The binder in this study covers a patch on CopZ, a copper resistance protein from Paracoccus, where a short stretch of helix, several strands and the neighbouring loops meet. The binder itself is a 67-residue miniprotein with three helices. Every structure and outcome here is computed, so each verdict reflects a modelled interface and none comes from a bench experiment.

Target sequence: MGRALALVLLLLTGCREEQTQVVDPLPLTGAALQQVGPKAQVHLKGLEGAPLFFAQVRDAVAYSRHPDASHPVLAIWVSDMGATGATWEKPGAMNWIHAGAAHYVVGSSRRGGSGKPELVPFAQEAAARDFAAAQGGVVMDLVTIPDSAVDGAGE

Starting binder: SVEEEIEEILANAPKYREELLAFVEEQYEKADPSKKEALKFMLETIKNLPDEQFAVFVLFFLMQFGQ

Folding the sequences together gives this model.
Amino acid sequence: MGRALALVLLLLTGCREEQTQVVDPLPLTGAALQQVGPKAQVHLKGLEGAPLFFAQVRDAVAYSRHPDASHPVLAIWVSDMGATGATWEKPGAMNWIHAGAAHYVVGSSRRGGSGKPELVPFAQEAAARDFAAAQGGVVMDLVTIPDSAVDGAGE
Amino acid sequence: SVEEEIEEILANAPKYREELLAFVEEQYEKADPSKKEALKFMLETIKNLPDEQFAVFVLFFLMQFGQ
């Protein structure tokens, strides 16, 4: 049994209800699993091991700029869209990079599963520049992304 | 269906958690130093995520590798 499951995980390389809540953002849900584009995790101090999962990177960045005062942000991890095998439809579950270390394409033609413009993170600046050349947008560091790119005013 | 798959994982959460931890721990041991911090956070998430969120996380994980 355990050997077979381990083999399935390796071969899959292996190869993962609505919650009504006053606190935003919501945890990752079954509906959010089907949304395309890079994902994000926000880890809160005092709530270790129970991250807020975001189906959209833009929403995690917005959250980080207005966090719950009771629980400071400990760390933010985002999908490296330059990682081998990462696609818009399957962004990856192991290719997490520190949000502060990523290079973001802002304003590309790519939209997340919400239909809004999305921030596209890359571990390597060169990969971000290649993406921007192909899909439009401007490469930015996390701290320079304007609030207007993440505030929900997008179309 | 996604709901059926989540229910199956939830019903077997201890088994999935044990096996996923073993897999990610192996990846952590082999990983380039630049990747170890992210894997450490992933291990903490797998250890501590409540069963309902864990089942969703496992399904997300499996969907990235399957068709």

At the start, binder helix 2 lies along the target's H43, W77 and P51, while helix 3 reaches from its L33 to the loop spanning K90 to M94. Each variant is built on the best design so far and compared with it.

## Leucine at 60

What happens with F60L, in binder helix 3? The modelled interface deteriorates sharply. F60 rests against the target's L33, K39 and A93, and with leucine there the complex has no reliable pose. Leucine is still hydrophobic, but probably lacks the reach and flat face to span those residues. The starting design stays.

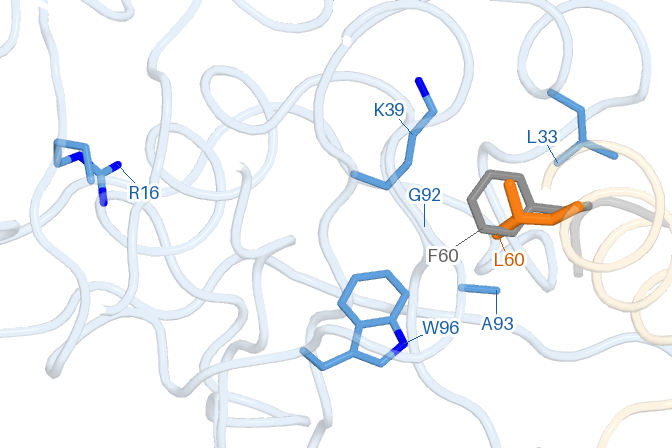
F60L near the target's L33, K39 and A93, with the old side chain in gray, the new one in orange and target residues in blue. Each close-up shows one of several predicted models, with close polar atoms joined by dashes; the description keeps to bonds found in a majority of the models.

## Helix 1 and the tail

How do K15R, E19Q, F23W and G66P fare together? They underperform badly in silico and are dropped. None of the original residues, three in helix 1 and one in the tail, holds a steady contact with the target, yet the variant finds no dependable placement. The contacts don't explain this, and no single mutation can be blamed.

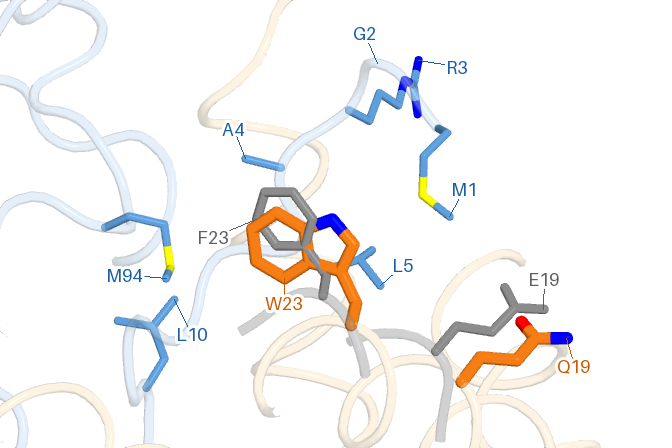
F23W and E19Q, with target residues including L5, L10 and M94.

## Isoleucine at 59

Does L59I, in helix 3, make a difference? Yes, the modelled interface gets much worse, so leucine stays. L59 leans on the target's L33, whereas the isoleucine variant cannot be docked with confidence. Isoleucine branches right beside the backbone, which may fit this helical position poorly despite its identical size.

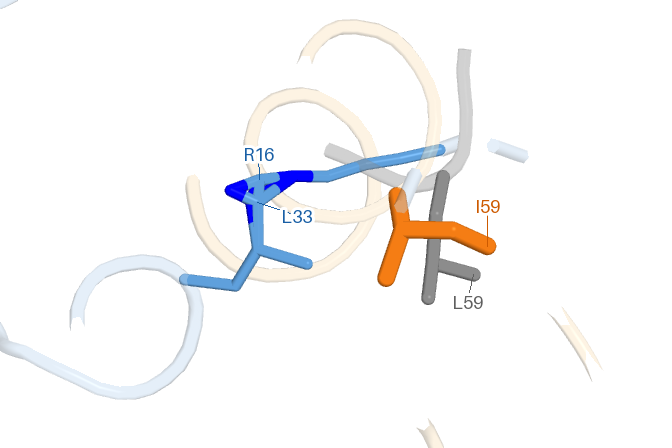
L59I laid onto the earlier pose, with the target's R16 and L33.

## Polar residues in helices 2 and 3

What comes of combining A38S, F41R, F57N and L62N? This variant underperforms by a wide margin in silico and is set aside. Before the change, binder A38 meets the target's W77 and W96, F41 meets H43, A75 and W77, and F57 meets F53, while L62 has no steady partner. Afterwards no convincing pose remains. Making so much hydrophobic surface polar is a plausible cause, though the four effects cannot be separated.

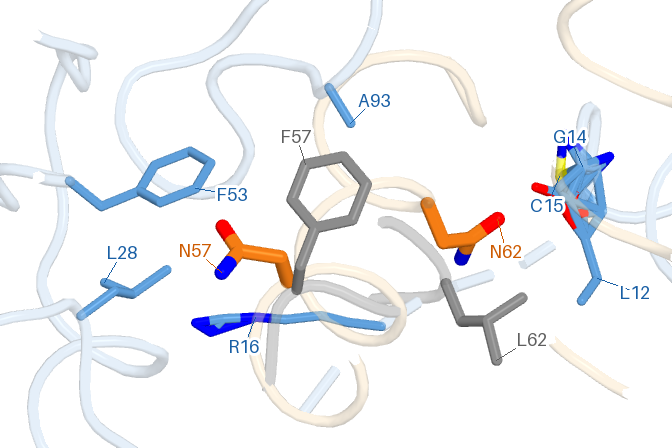
F57N and L62N laid onto the earlier pose, with target residues including L28, F53 and A93.

## Arginine at 44

What does E44R do in helix 2? The modelled interface improves, and this becomes the best design so far. The glutamate only grazes the target's G49, but arginine lies against both E48 and G49. A long, positive side chain probably suits that acidic loop better than a negative one. Binder F41 also picks up the target's L74, while A38 loses W96.

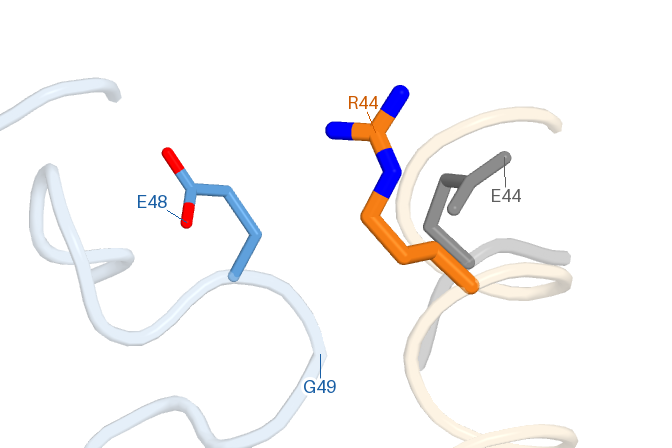
E44R beside the target's E48 and G49.

## Leucine at 23

How does F23L in helix 1 compare? It underperforms in silico and is not kept. F23 brushes the target's M94, and leucine has no steady contact. The binder shifts, gaining contacts with the target's M94, A50 and Q34 while its F41 loses L74. Since F23 touches so little, its ring may matter mainly for supporting the binder's own helices.

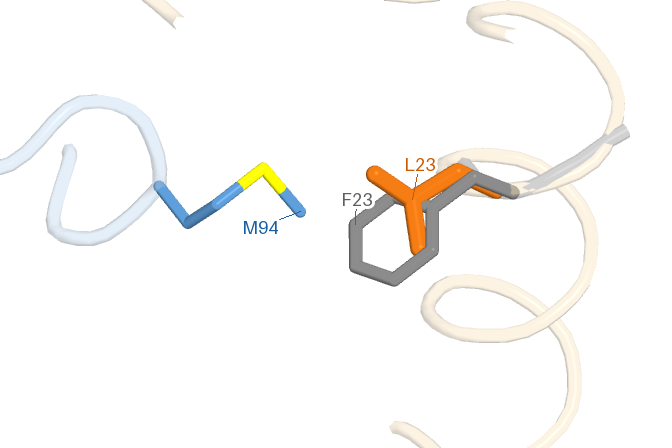
F23L near the target's M94.

## Tryptophan at 63

What about M63W, near the end of helix 3? The modelled interface is about level, so methionine stays. M63 sits against the target's L33, whereas tryptophan reaches Q34, E89 and K90, and its backbone hydrogen-bonds to K90. Binder L59 also loses L33, so the new contacts may simply offset the old ones.

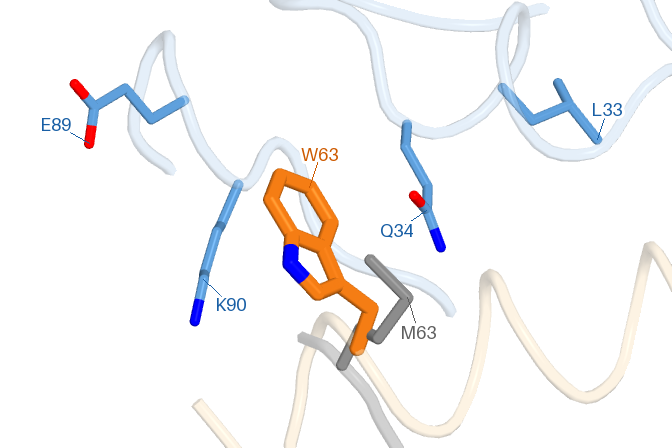
M63W among the target's L33, Q34, E89 and K90.

## Glycine at 41

What follows from F41G in helix 2? The modelled interface deteriorates, and the mutation is discarded. The phenylalanine covers the target's H43, L74, A75 and W77, while glycine scarcely reaches W77. Elsewhere, binder L49 gains the target's A50 and Q64 loses K90. Removing the side chain likely leaves a largely hydrophobic patch uncovered, and glycine may loosen the helix too.

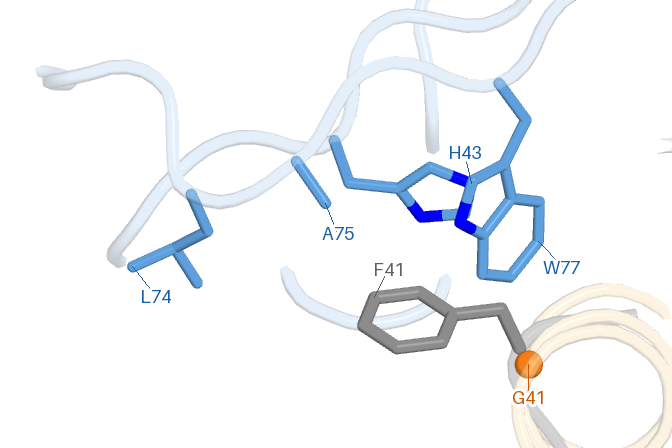
F41G with the target's H43, L74, A75 and W77.

## Phenylalanine at 64

How does helix 3 respond to Q64F? The variant does far worse in silico, so glutamine remains. Q64 nestles against the target's K90, G92 and A93 and hydrogen-bonds to the backbone of G92. With phenylalanine, no trustworthy pose emerges. The ring cannot make that bond and may be too bulky for the loop.

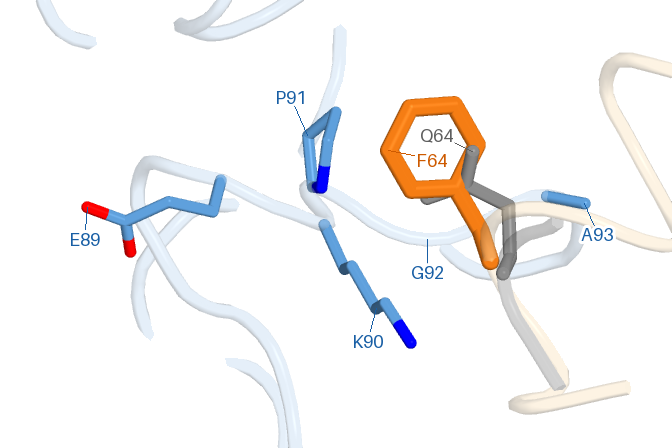
Q64F laid onto the earlier pose, with the target's loop from E89 to A93.

## Asparagine at 56

What is the effect of V56N in helix 3? It outperforms in silico and joins E44R in the best design so far. Valine touches the target's L28, T29 and L33. Asparagine lies against T29 and G30 and hydrogen-bonds to the backbone of L28 and G30, a natural use for a small amide. The binder also moves, so that its F60 gains the target's P91 while L59 and M63 leave L33. The benefit could come from the bonds, the new pose or both.

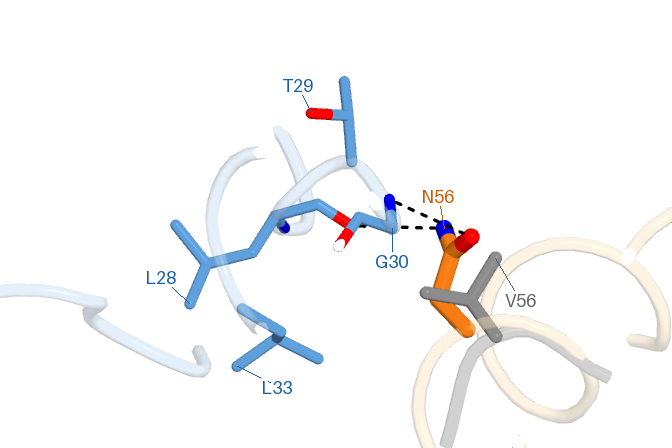
V56N with the target's L28, T29, G30 and L33.

## Glycine at 59

Where does L59G leave things? The modelled interface deteriorates, and leucine is retained. L59 now rests on the target's Q34, and glycine has no steady partner. As the pose shifts, binder N56 stops packing against the target's G30 and F60 loses P91. Leucine may help seat helix 3, both by contact and by favoring a helical backbone.

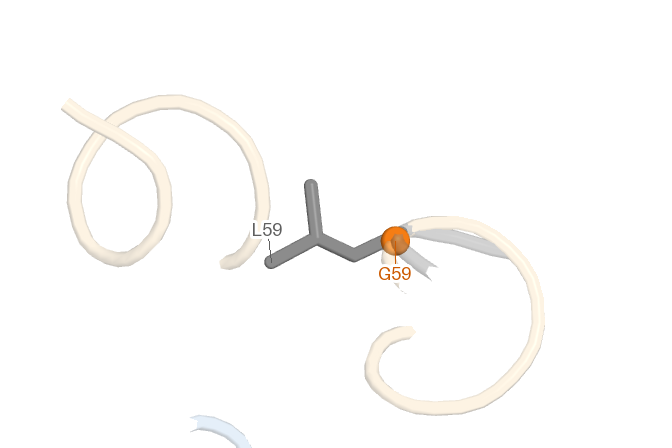
L59G, with the old binder laid onto the new pose and no target residue near enough to draw.

## Arginine at 41

What does F41R do on its own? It underperforms heavily in silico and goes no further. The phenylalanine's contacts with the target's H43, L74, A75 and W77 give way to a complex with no reliable pose. A charge is probably hard to bury on this patch. The mutation may therefore have contributed to the poor result of the earlier combination containing it.

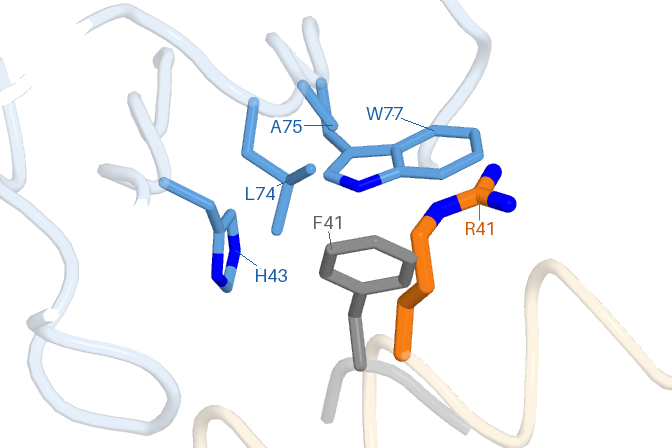
F41R laid onto the earlier pose, with the target's H43, L74, A75 and W77.

## Valine at 45

Does T45V in helix 2 matter? The modelled interface is essentially unchanged, so threonine stays. Both side chains sit on the target's P51 and F53, and valine adds G49 in a shifted pose. The two have nearly the same shape, which suggests that fit counts for more here than the hydroxyl group.

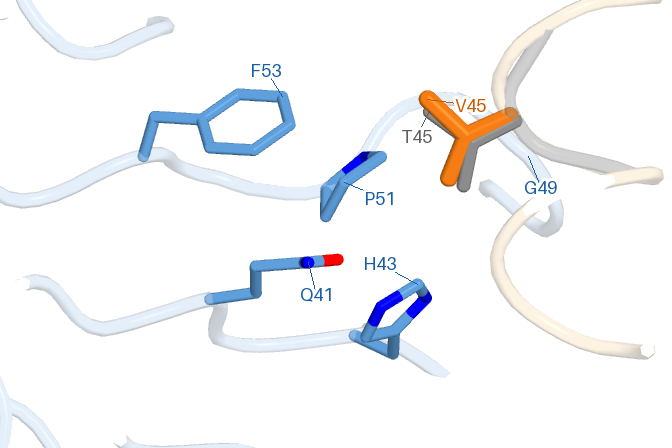
T45V, with the old binder laid onto the new pose, near the target's G49, P51 and F53.

## Tyrosine at 42

How does M42Y fare in helix 2? The modelled interface deteriorates severely, and methionine is kept. M42 touches the target's M94. Tyrosine preserves that contact, adds W96 and hydrogen-bonds to the backbone of A93. But the binder moves, its N56 losing the bond and packing with the target's G30, and its F60 losing P91. The rigid ring seems to gain local contacts at the expense of helix 3.

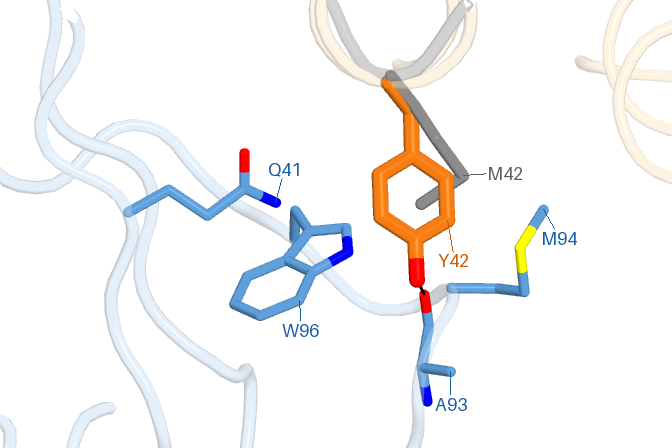
M42Y among the target's Q41, A93, M94 and W96.

## Leucine at 60, in a new setting

What does F60L do with E44R and V56N in place? It again underperforms greatly in silico and is rejected. F60 spans the target's L33, K39, P91 and A93, whereas leucine, in a shifted pose, holds only A93. This supports the idea that the ring bridges the target's helix and loops.

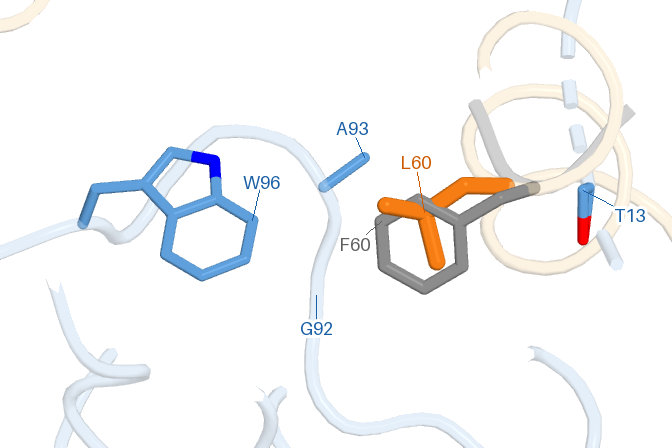
F60L, with the old binder laid onto the new pose, near the target's G92, A93 and W96.

## Mutations across helices 2 and 3

What happens when L39K, F41M, N56A and M63Q arrive together? The modelled interface improves, and all four enter the best design so far.

In helix 2, L39 only skims the target's M94, and the lysine replacing it has no steady contact. Binder M41 keeps the target's H43 and W77 but trades L74 and A75 for Q41 and W96, plausibly because a flexible hydrophobic chain can follow the strand surface. In helix 3, A56 gives up the asparagine's hydrogen bonds and just grazes the target's G30 and L33. Binder Q63 hydrogen-bonds to the target's Q34, which methionine hardly reached.

The pose shifts too. Binder Y28 now lies against the target's M94 and hydrogen-bonds to its backbone, while M42 leaves M94. No one mutation can take the credit.

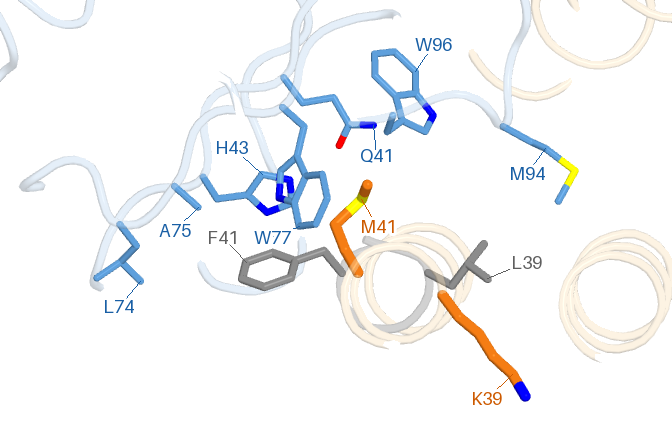
F41M and L39K, with target residues including Q41, H43, W77, M94 and W96.

## Lysine at 42

How does M42K compare? It falls far behind in silico, so methionine stays. M42 now rests on the target's W96, and the lysine variant has no dependable pose. Lysine is similarly flexible, but its charge is probably costly in this sheltered spot. Together with the tyrosine result, this points to a need for a slim, uncharged side chain.

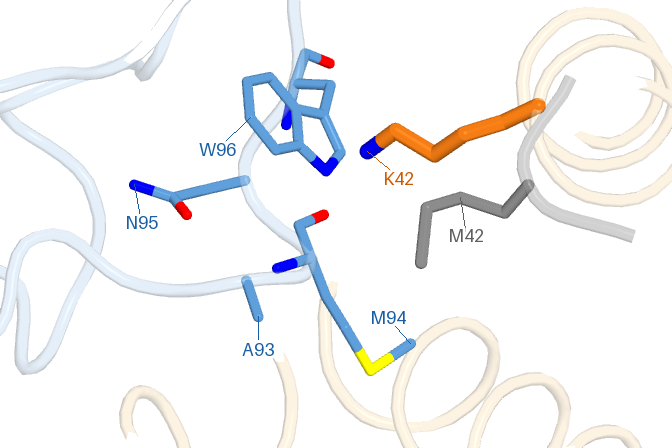
M42K laid onto the earlier pose, with the target's A93, M94, N95 and W96.

## Asparagine at 64

What changes with Q64N? The modelled interface holds about steady, and glutamine is retained. Asparagine keeps the contacts with the target's K90, G92 and A93, including the backbone hydrogen bond to G92. The binder shifts, with helix 2 gaining hydrogen bonds to the target's Q41 and G49 and giving up some packing. Either amide appears to serve this loop, unlike phenylalanine.

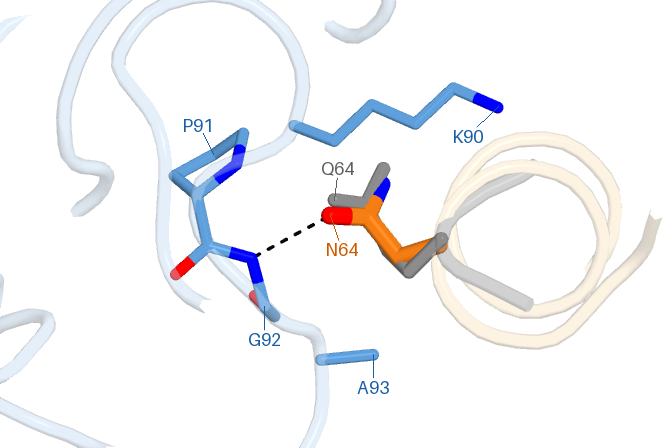
Q64N beside the target's K90, P91, G92 and A93.

## Leucine at 56

Does A56L alter the result? It performs about the same in silico, so alanine stays. Alanine lightly touches the target's G30 and L33, while leucine settles against L28 and T29 in a shifted pose. The extra packing brings no clear gain, suggesting that this position accommodates several sizes.

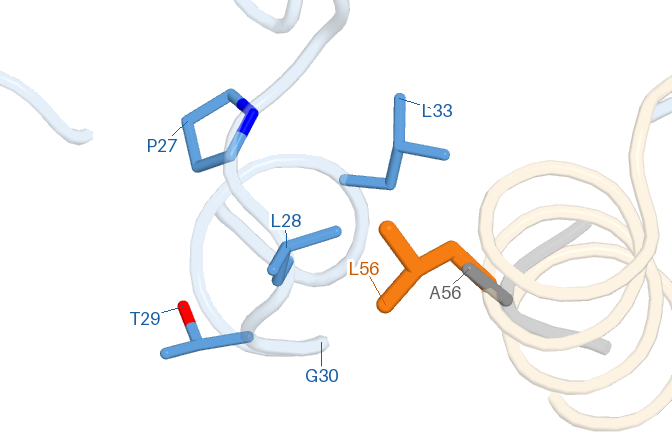
A56L with the target's P27, L28, T29, G30 and L33.

## What this target wants

The best design overall carries L39K, F41M, E44R, N56A and M63Q, which makes position 56 an alanine where the start had valine. It far outperforms the starting design in silico, and its interface is predicted with confidence.

Final binder: SVEEEIEEILANAPKYREELLAFVEEQYEKADPSKKEAKKMMLRTIKNLPDEQFAAFVLFFLQQFGQ

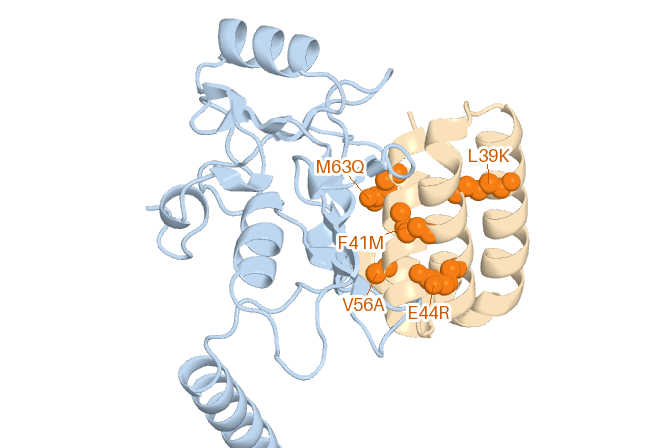
The whole final complex, with the target in pale blue, the binder in pale orange and side chains that differ from the start as orange spheres.

On binder helix 2, the predictions favor a sizeable hydrophobic side chain at 41, phenylalanine or methionine, over the target's H43 and W77. They also favor methionine at 42, near the target's M94 and W96, and arginine over glutamate at 44, beside the loop holding E48 and G49.

On helix 3, they favor leucine at 59, phenylalanine at 60 to bridge the target's L33, K39, P91 and A93, and an amide at 64 to bond with the backbone of G92. In helix 1, phenylalanine is preferred to leucine at 23 despite little direct contact. Binder positions 45, 56 and 63 look more forgiving.

The models argue against a positive charge at 41 or 42, glycine at 41 or 59, isoleucine at 59, leucine at 60, and the aromatic rings tried at 42 and 64. Extra contacts at one position are no sure gain, and are best judged by what happens across the rest of the modelled interface.